# Designing an antibody Fv against the RNA-binding protein Hfq

The target is Hfq from Bacillota: MNKQQNNLQDIFLNSARKNKMPVTIYLSTGFQINGTVKGFDSFTVILDSEGKQMLIYKHAITTVTPEKPILFVDNES

The starting Fv, numbered sequentially along each chain: VH: QVQLQESGPGLVKPSETLSLTCTVSGSSLDKFAVHWVRQPPGKGLEGLGVIMFHGRTGYNSALMSRVTISKDNSKSQVSLKMSSLTAADTAVYYCARPLTPTGRAVWGQGTTVTVSS VL: DIQMTQSPSSLSASLGDRVTISCSASQGIFNFLNWYQQKPDGTVKLLIYYAGNLGSGVPSRFSGSGSGTDYTLTISSLQPEDIATYYCQQFLSTPITFGGGTKLEIK

Predicted starting complex, target first:
Amino acid sequence: MNKQQNNLQDIFLNSARKNKMPVTIYLSTGFQINGTVKGFDSFTVILDSEGKQMLIYKHAITTVTPEKPILFVDNES
Amino acid sequence: QVQLQESGPGLVKPSETLSLTCTVSGSSLDKFAVHWVRQPPGKGLEGLGVIMFHGRTGYNSALMSRVTISKDNSKSQVSLKMSSLTAADTAVYYCARPLTPTGRAVWGQGTTVTVSS
Amino acid sequence: DIQMTQSPSSLSASLGDRVTISCSASQGIFNFLNWYQQKPDGTVKLLIYYAGNLGSGVPSRFSGSGSGTDYTLTISSLQPEDIATYYCQQFLSTPITFGGGTKLEIK
Repeated sequence: MNKQQNNLQDIFLNSARKNKMPVTIYLSTGFQINGTVKGFDSFTVILDSEGKQMLIYKHAITTVTPEKPILFVDNES
Repeated sequence: QVQLQESGPGLVKPSETLSLTCTVSGSSLDKFAVHWVRQPPGKGLEGLGVIMFHGRTGYNSALMSRVTISKDNSKSQVSLKMSSLTAADTAVYYCARPLTPTGRAVWGQGTTVTVSS
Repeated sequence: DIQMTQSPSSLSASLGDRVTISCSASQGIFNFLNWYQQKPDGTVKLLIYYAGNLGSGVPSRFSGSGSGTDYTLTISSLQPEDIATYYCQQFLSTPITFGGGTKLEIK
């Protein structure tokens, strides 16, 4: 059992936050918001969009698209 | 600049199928979702459904048995088909882009559809 | 589907007045609410997104507030160009749904 399983969501969001990577957040209704990830927890993402902070609930998000590919480092190779 | 333009027949008969086209210019359809919204005369806005940038659709539950939304990215067109028309389907039909990253929405000018014998 | 109830259905006010329009959702919508302006010619413009964020190019006299099920659009000082019908719209879940509209006229 993987107790610290690779949570690809957390790896992705943390890399985007640390690199100040611009992302597009797509909502389950087809709406979209651009910004940079300022933080996140299990339920929410804090996005800075043009100087305005938004707390967005993860259950409303379908896709997060980074401006540039997120690098996933794998030391097993 | 992104623009949306509806086109289709102005007059259709009951029981027929409505076919509308939304032509998108100024951006690629693989970048955003397109919603269809209608407004009966003297009434409010009613969402019909959406097609996402990757092609998944979502529909108004009251209408989902007779509404189909599809798109052709190469032609920059989104289609609405609605079967089994009645007079209650008389409305102005809009296609719209959801919220843009910079706090805008883009609506077409609308096309009037009248369902009459 | 999430039902949106908007009040009043119509409103007449004087230039310079503060105008308030209310919108109520049938369930909590977590600020997934927009406000749109529809001019008499039918053109639709986003005013407020995500309950309180001002749309691009929208005058600062417009503001949005609320949480949970209850949301409000405010025009702090009514201008002649504000003659329109105003709609709230939830975008938490598909299908998106709108309030019934508020037709605003100037005395």

All structures and binding outcomes here are computed predictions, with no experimental measurements behind them.

## CDR-L1, CDR-L3 and the VH loops

Q: Should VL F32L/I96T go into an affinity-maturation round?

A: It is optional; predicted binding is about the same, and the starting design stays. VL Phe32 packs against Hfq Leu27, Ile56 and Ala60, whereas leucine only grazes Leu27. At VL 96, threonine keeps isoleucine's contact with Hfq Thr29 but loses Phe31. VL Tyr50 gains packing on Hfq Ile33, which may offset these losses.

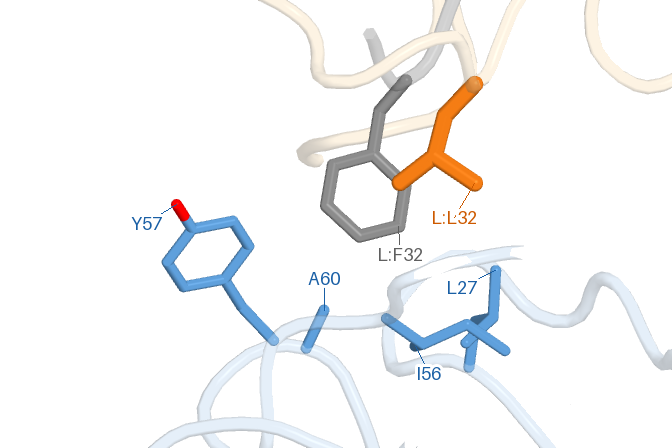
VL F32L beside Hfq Leu27, Ile56, Tyr57 and Ala60, with the old side chain gray, the new one orange and target residues blue. Only one of the repeated predictions is pictured each time, with dashes for its possible hydrogen bonds; the text counts only contacts that most of the models share.

Q: True or false: VH P98I with VL F32S would boost affinity for Hfq.

A: False; predicted affinity goes down, and the pair is dropped. VH Pro98 rests on Hfq Phe31, and VL Phe32 covers the nonpolar patch around Hfq Leu27. The variant has no reliable pose, so its contacts cannot be read. A small polar serine may suit that patch poorly, or CDR-H3 may need proline's rigidity.

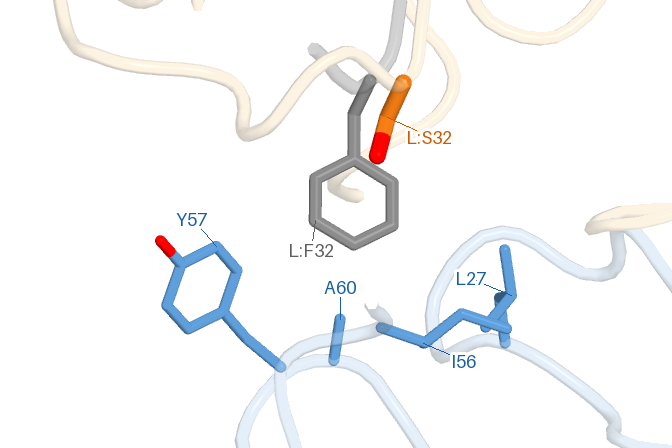
VL F32S laid onto the earlier design's pose, near Hfq Leu27, Ile56, Tyr57 and Ala60.

Q: Which direction does affinity move with VH M52T/T100E?

A: Nowhere much in the prediction, so the starting design stands. VH Met52 lies against Hfq Thr29 and Gly30, and the shorter threonine makes no lasting contact. VH 100 only brushes Hfq Gln32, whether it is threonine or glutamate. The methionine's packing seems dispensable in this design.

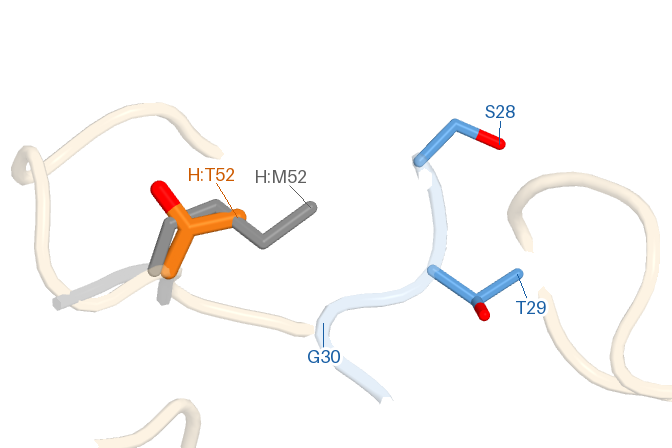
VH M52T beside Hfq Ser28, Thr29 and Gly30.

## CDR-H3 and its VL neighbours

Q: Is VH P101H/R104L worth making?

A: Probably, yes. A gain in binding is predicted, and this becomes the best design so far. VH Pro101 packs on Hfq Asn34, while histidine instead hydrogen-bonds to Glu50. VH Arg104 has no stable contact, but leucine settles against Hfq Phe31, a natural partner for a nonpolar side chain.

Nearby, VH Leu99 leaves Hfq Phe31, VH Phe32 gains packing on Hfq Gln32, and VH Thr102 meets Hfq Ile33. VL Thr94 also bonds to the backbone of Hfq Ser28. With so much shifting, neither change can take sole credit.

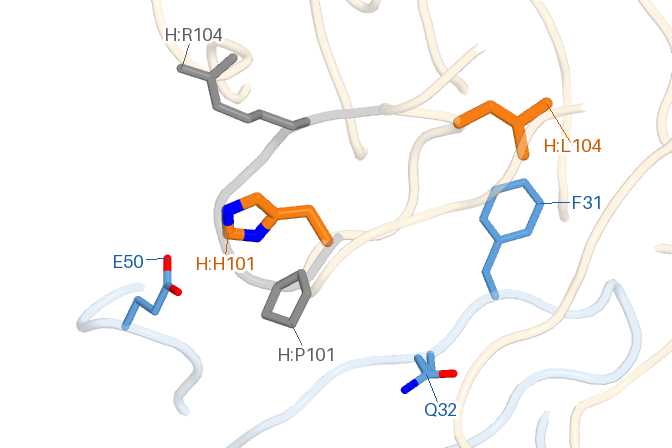
VH P101H/R104L near Hfq Phe31, Gln32 and Glu50, with the old binder laid onto the new pose.

Q: Suppose VH T100N and VL F91V were added. Would the Fv become a poorer binder?

A: No, a better one is predicted, and both changes are carried forward. VH Thr100 only skims the target. Asparagine, whose amide can donate and accept hydrogen bonds, bonds to Hfq Gln32 and packs on Asn34. Backbone-to-backbone bonds also form from VH Asn100 to Hfq Asn34 and from VH His101 to Hfq Gln32.

VL Val91 keeps phenylalanine's contact with Hfq Phe31 but gives up Leu27 and a backbone bond to Thr29. VL Ile96 regains Hfq Phe31, while VL Phe32 loses Hfq Leu27 and VL Thr94 loses its bond. The new pairing along the target's strand plausibly outweighs these losses, though neither change is tested alone.

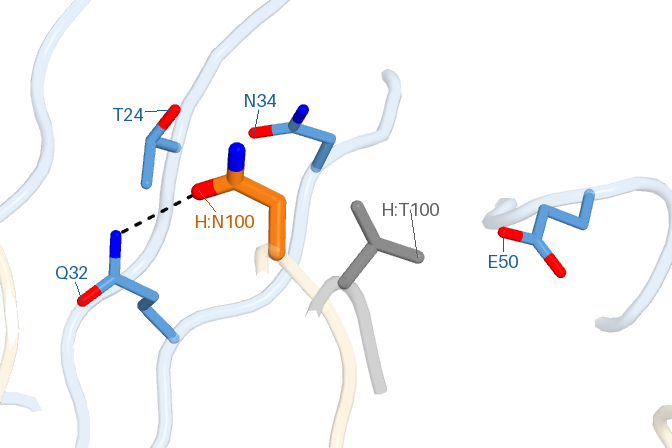
VH T100N beside Hfq Thr24, Gln32, Asn34 and Glu50.

## The rim of the interface

Q: Does binding survive VH F53W with VL L92F intact?

A: Yes, it is predicted to be about as good, and the best design so far is unchanged. VH Phe53 packs on Hfq Tyr26, and tryptophan extends that contact to Thr63. VL Leu92 hardly reaches Hfq Thr29, while phenylalanine packs on Tyr57. Larger rings add contact here without an evident benefit.

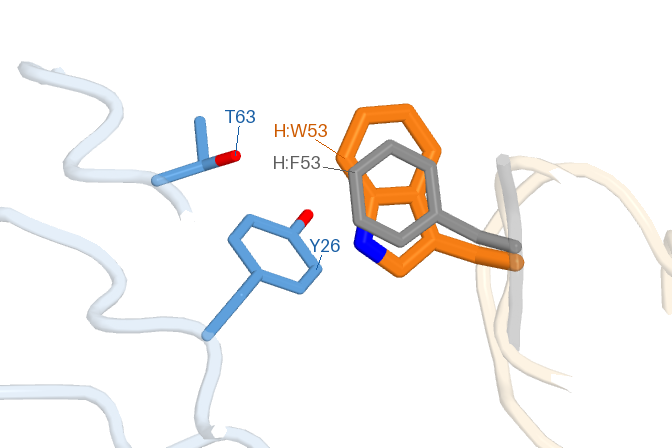
VH F53W beside Hfq Tyr26 and Thr63.

Q: Should VH K31Y go into an affinity-maturation round?

A: No; it is predicted to weaken binding, so lysine stays. Both residues make the same hydrogen bond to Hfq Gln32 through their own backbone, and the contacts do not explain the decline.

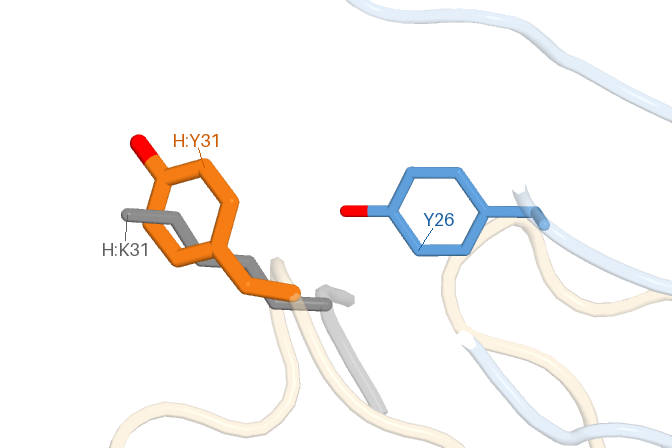
VH K31Y near Hfq Tyr26.

Q: True or false: VL G52D/N53W would raise affinity for Hfq.

A: False; predicted affinity stays roughly level, and the pair is not kept. VL Asp52, like glycine, only brushes Hfq Lys52 despite its opposite charge. VL Asn53 hydrogen-bonds to that lysine and packs against it. Tryptophan gives up the bond and spreads over Hfq Ser49, Glu50, Lys52 and Met54, apparently an even trade.

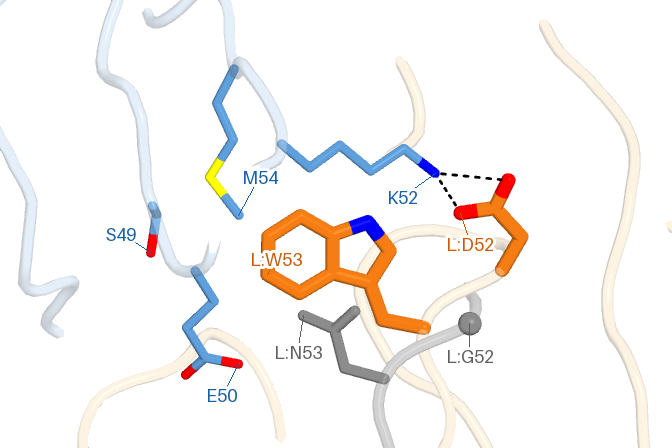
VL G52D/N53W beside Hfq Ser49, Glu50, Lys52 and Met54.

Q: Which way does affinity move with VH A33G?

A: Downward, in the prediction, so alanine is retained. VH Ala33 sits against Hfq Gly30, which has no side chain and allows a close approach. Glycine in the binder scarcely reaches it. Removing the methyl group probably leaves a gap and may also loosen the loop.

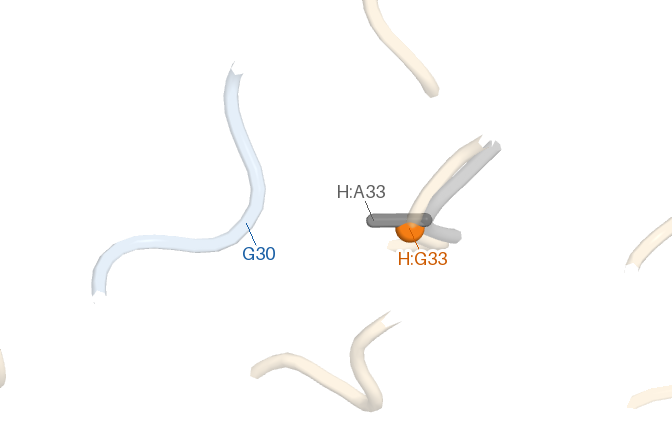
VH A33G beside Hfq Gly30.

Q: What about VL F30I: is it worth making?

A: Probably, yes. Modelled binding improves, making this the best design so far. VL Phe30 touches Hfq Tyr57 in the starting design but by now has no consistent contact. Isoleucine packs on both Hfq Leu55 and Tyr57, and VL Leu92 also reaches that tyrosine. This single change suggests that a compact, branched side chain fits the patch better than a flat ring.

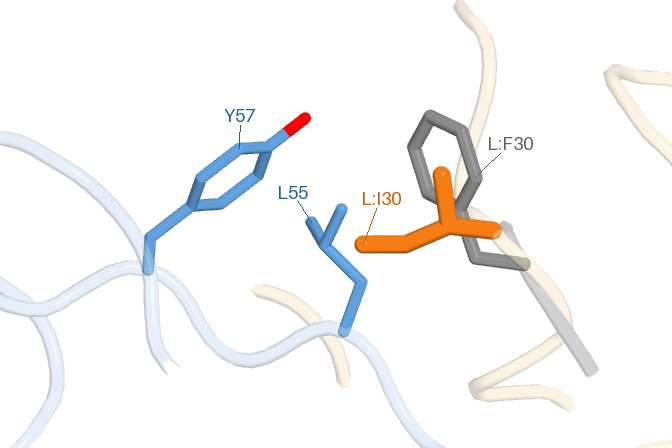
VL F30I beside Hfq Leu55 and Tyr57.

## Around Hfq Phe31 and Gln32

Q: Suppose VH F53P/T102K were present. Would the Fv bind Hfq less well?

A: Yes, far less well by prediction, and the pair is discarded. Proline at VH 53 still packs on Hfq Tyr26. VH Thr102 packs on Hfq Ile33, whereas lysine only grazes Phe31 and Glu50. VH Asn100 loses its bond to Hfq Gln32 and its packing on Asn34, and VH Met52 leaves Hfq Ser28.

VH His101 picks up Hfq Ile33 and VL Thr94 bonds to Hfq Ser28 again, apparently without compensating. A charge beside nonpolar residues, or a proline reshaping CDR-H2, could be responsible.

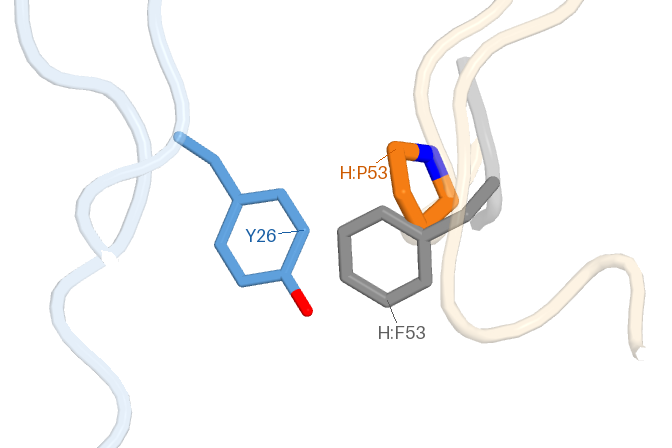
VH F53P beside Hfq Tyr26.

Q: Does binding survive VH F32M/L99K intact?

A: No, predicted binding weakens sharply, and neither change is kept. VH Phe32 packs on Hfq Gln32, which methionine hardly touches. VH 99 only brushes that glutamine as either leucine or lysine, and VL Tyr49 loses its packing on Hfq Glu50. These modest losses do not fully explain the drop; the original side chains may help hold the loops in shape.

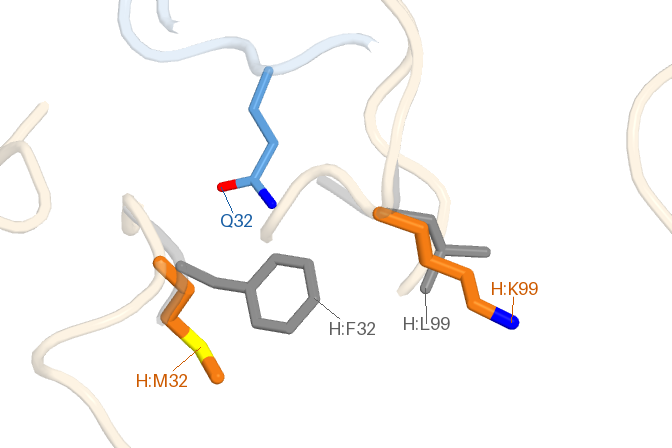
VH F32M/L99K beside Hfq Gln32.

Q: Should VL I96K go into an affinity-maturation round?

A: No; a large loss of binding is predicted, so isoleucine stays. VL Ile96 packs on Hfq Thr29 and Phe31, and with lysine no dependable pose emerges. Threonine is tolerated here in an earlier paired variant, so the likely problem is placing a long, charged side chain in a snug, largely nonpolar site.

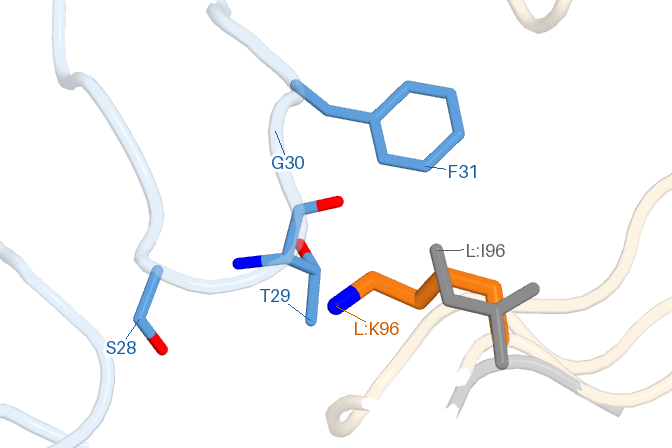
VL I96K laid onto the earlier design's pose, near Hfq Ser28, Thr29, Gly30 and Phe31.

Q: True or false: VH H101Y/G103M would boost affinity for Hfq.

A: False; computed affinity falls steeply, and the pair is set aside. VH Tyr101 keeps histidine's backbone bond with Hfq Gln32, adds bonds to Glu50 and the Ser49 backbone, and packs on both of those and Met54. VH Met103, like glycine, only grazes Hfq Phe31.

Despite further new contacts elsewhere, VH Asn100 loses its bond to Hfq Gln32, and VL Tyr49 loses its hold on Hfq Glu50. Tyrosine may crowd out that VL contact, or the loop may need glycine's flexibility. More contacts need not mean a better fit.

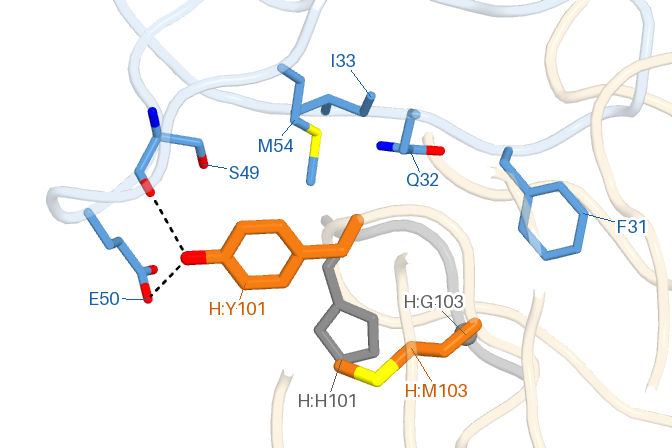
VH H101Y/G103M among Hfq Phe31, Gln32, Ile33, Ser49, Glu50 and Met54.

## CDR-L2 and Hfq Lys52

Q: Which direction does affinity move with VL G52S?

A: It stays about level in the prediction, so glycine remains. VL Gly52 only brushes Hfq Lys52, while serine hydrogen-bonds to it. A bond at the rim probably competes with water and so adds little.

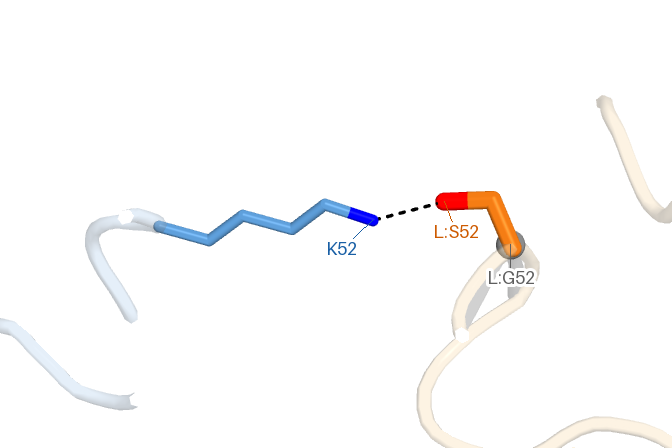
VL G52S beside Hfq Lys52.

## The whole interface

The best design overall carries VH T100N/P101H/R104L and VL F30I/F91V. It is predicted to bind far better than the starting design, with moderate confidence in the modelled interface.

Its sequence is: VH: QVQLQESGPGLVKPSETLSLTCTVSGSSLDKFAVHWVRQPPGKGLEGLGVIMFHGRTGYNSALMSRVTISKDNSKSQVSLKMSSLTAADTAVYYCARPLNHTGLAVWGQGTTVTVSS VL: DIQMTQSPSSLSASLGDRVTISCSASQGIINFLNWYQQKPDGTVKLLIYYAGNLGSGVPSRFSGSGSGTDYTLTISSLQPEDIATYYCQQVLSTPITFGGGTKLEIK

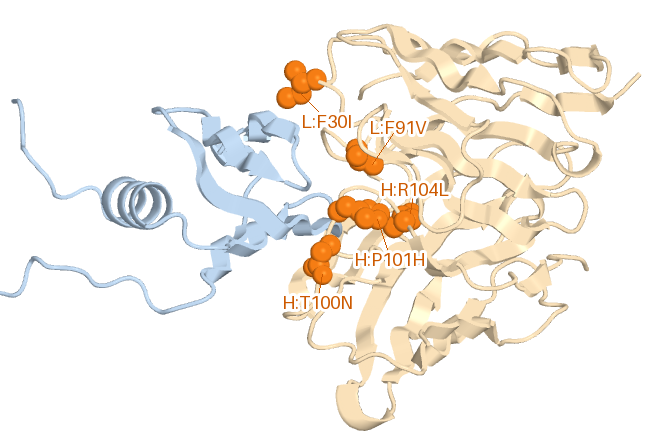
The final complex, with Hfq pale blue, the Fv pale orange and side chains that differ from the start as orange spheres.

The predictions favor nonpolar packing around Hfq Phe31, supplied by VH Pro98, VH Leu104, VL Val91 and VL Ile96. Beside this cluster, they favor CDR-H3 pairing with the target strand from Gln32 to Asn34, with a polar amide at VH 100, histidine at VH 101 and threonine at VH 102. VH Phe32 lies on Hfq Gln32, and VH Ala33 offers a methyl group to Hfq Gly30.

Farther out, the predictions favor a branched nonpolar residue at VL 30 against Hfq Leu55 and Tyr57, and accept either phenylalanine or tryptophan at VH 53 against Hfq Tyr26. VL Tyr49 and Asn53 provide polar partners for Hfq Glu50 and Lys52, but extra bulk or bonding in CDR-L2 brings no predicted gain.

The single changes to avoid are lysine at VL 96, glycine at VH 33 and tyrosine at VH 31. Paired changes that put lysine or added bulk into the CDR-H3 of the improved design also fare poorly, and the predictions favor keeping the bond from VH Asn100 to Hfq Gln32 and the contact between VL Tyr49 and Hfq Glu50.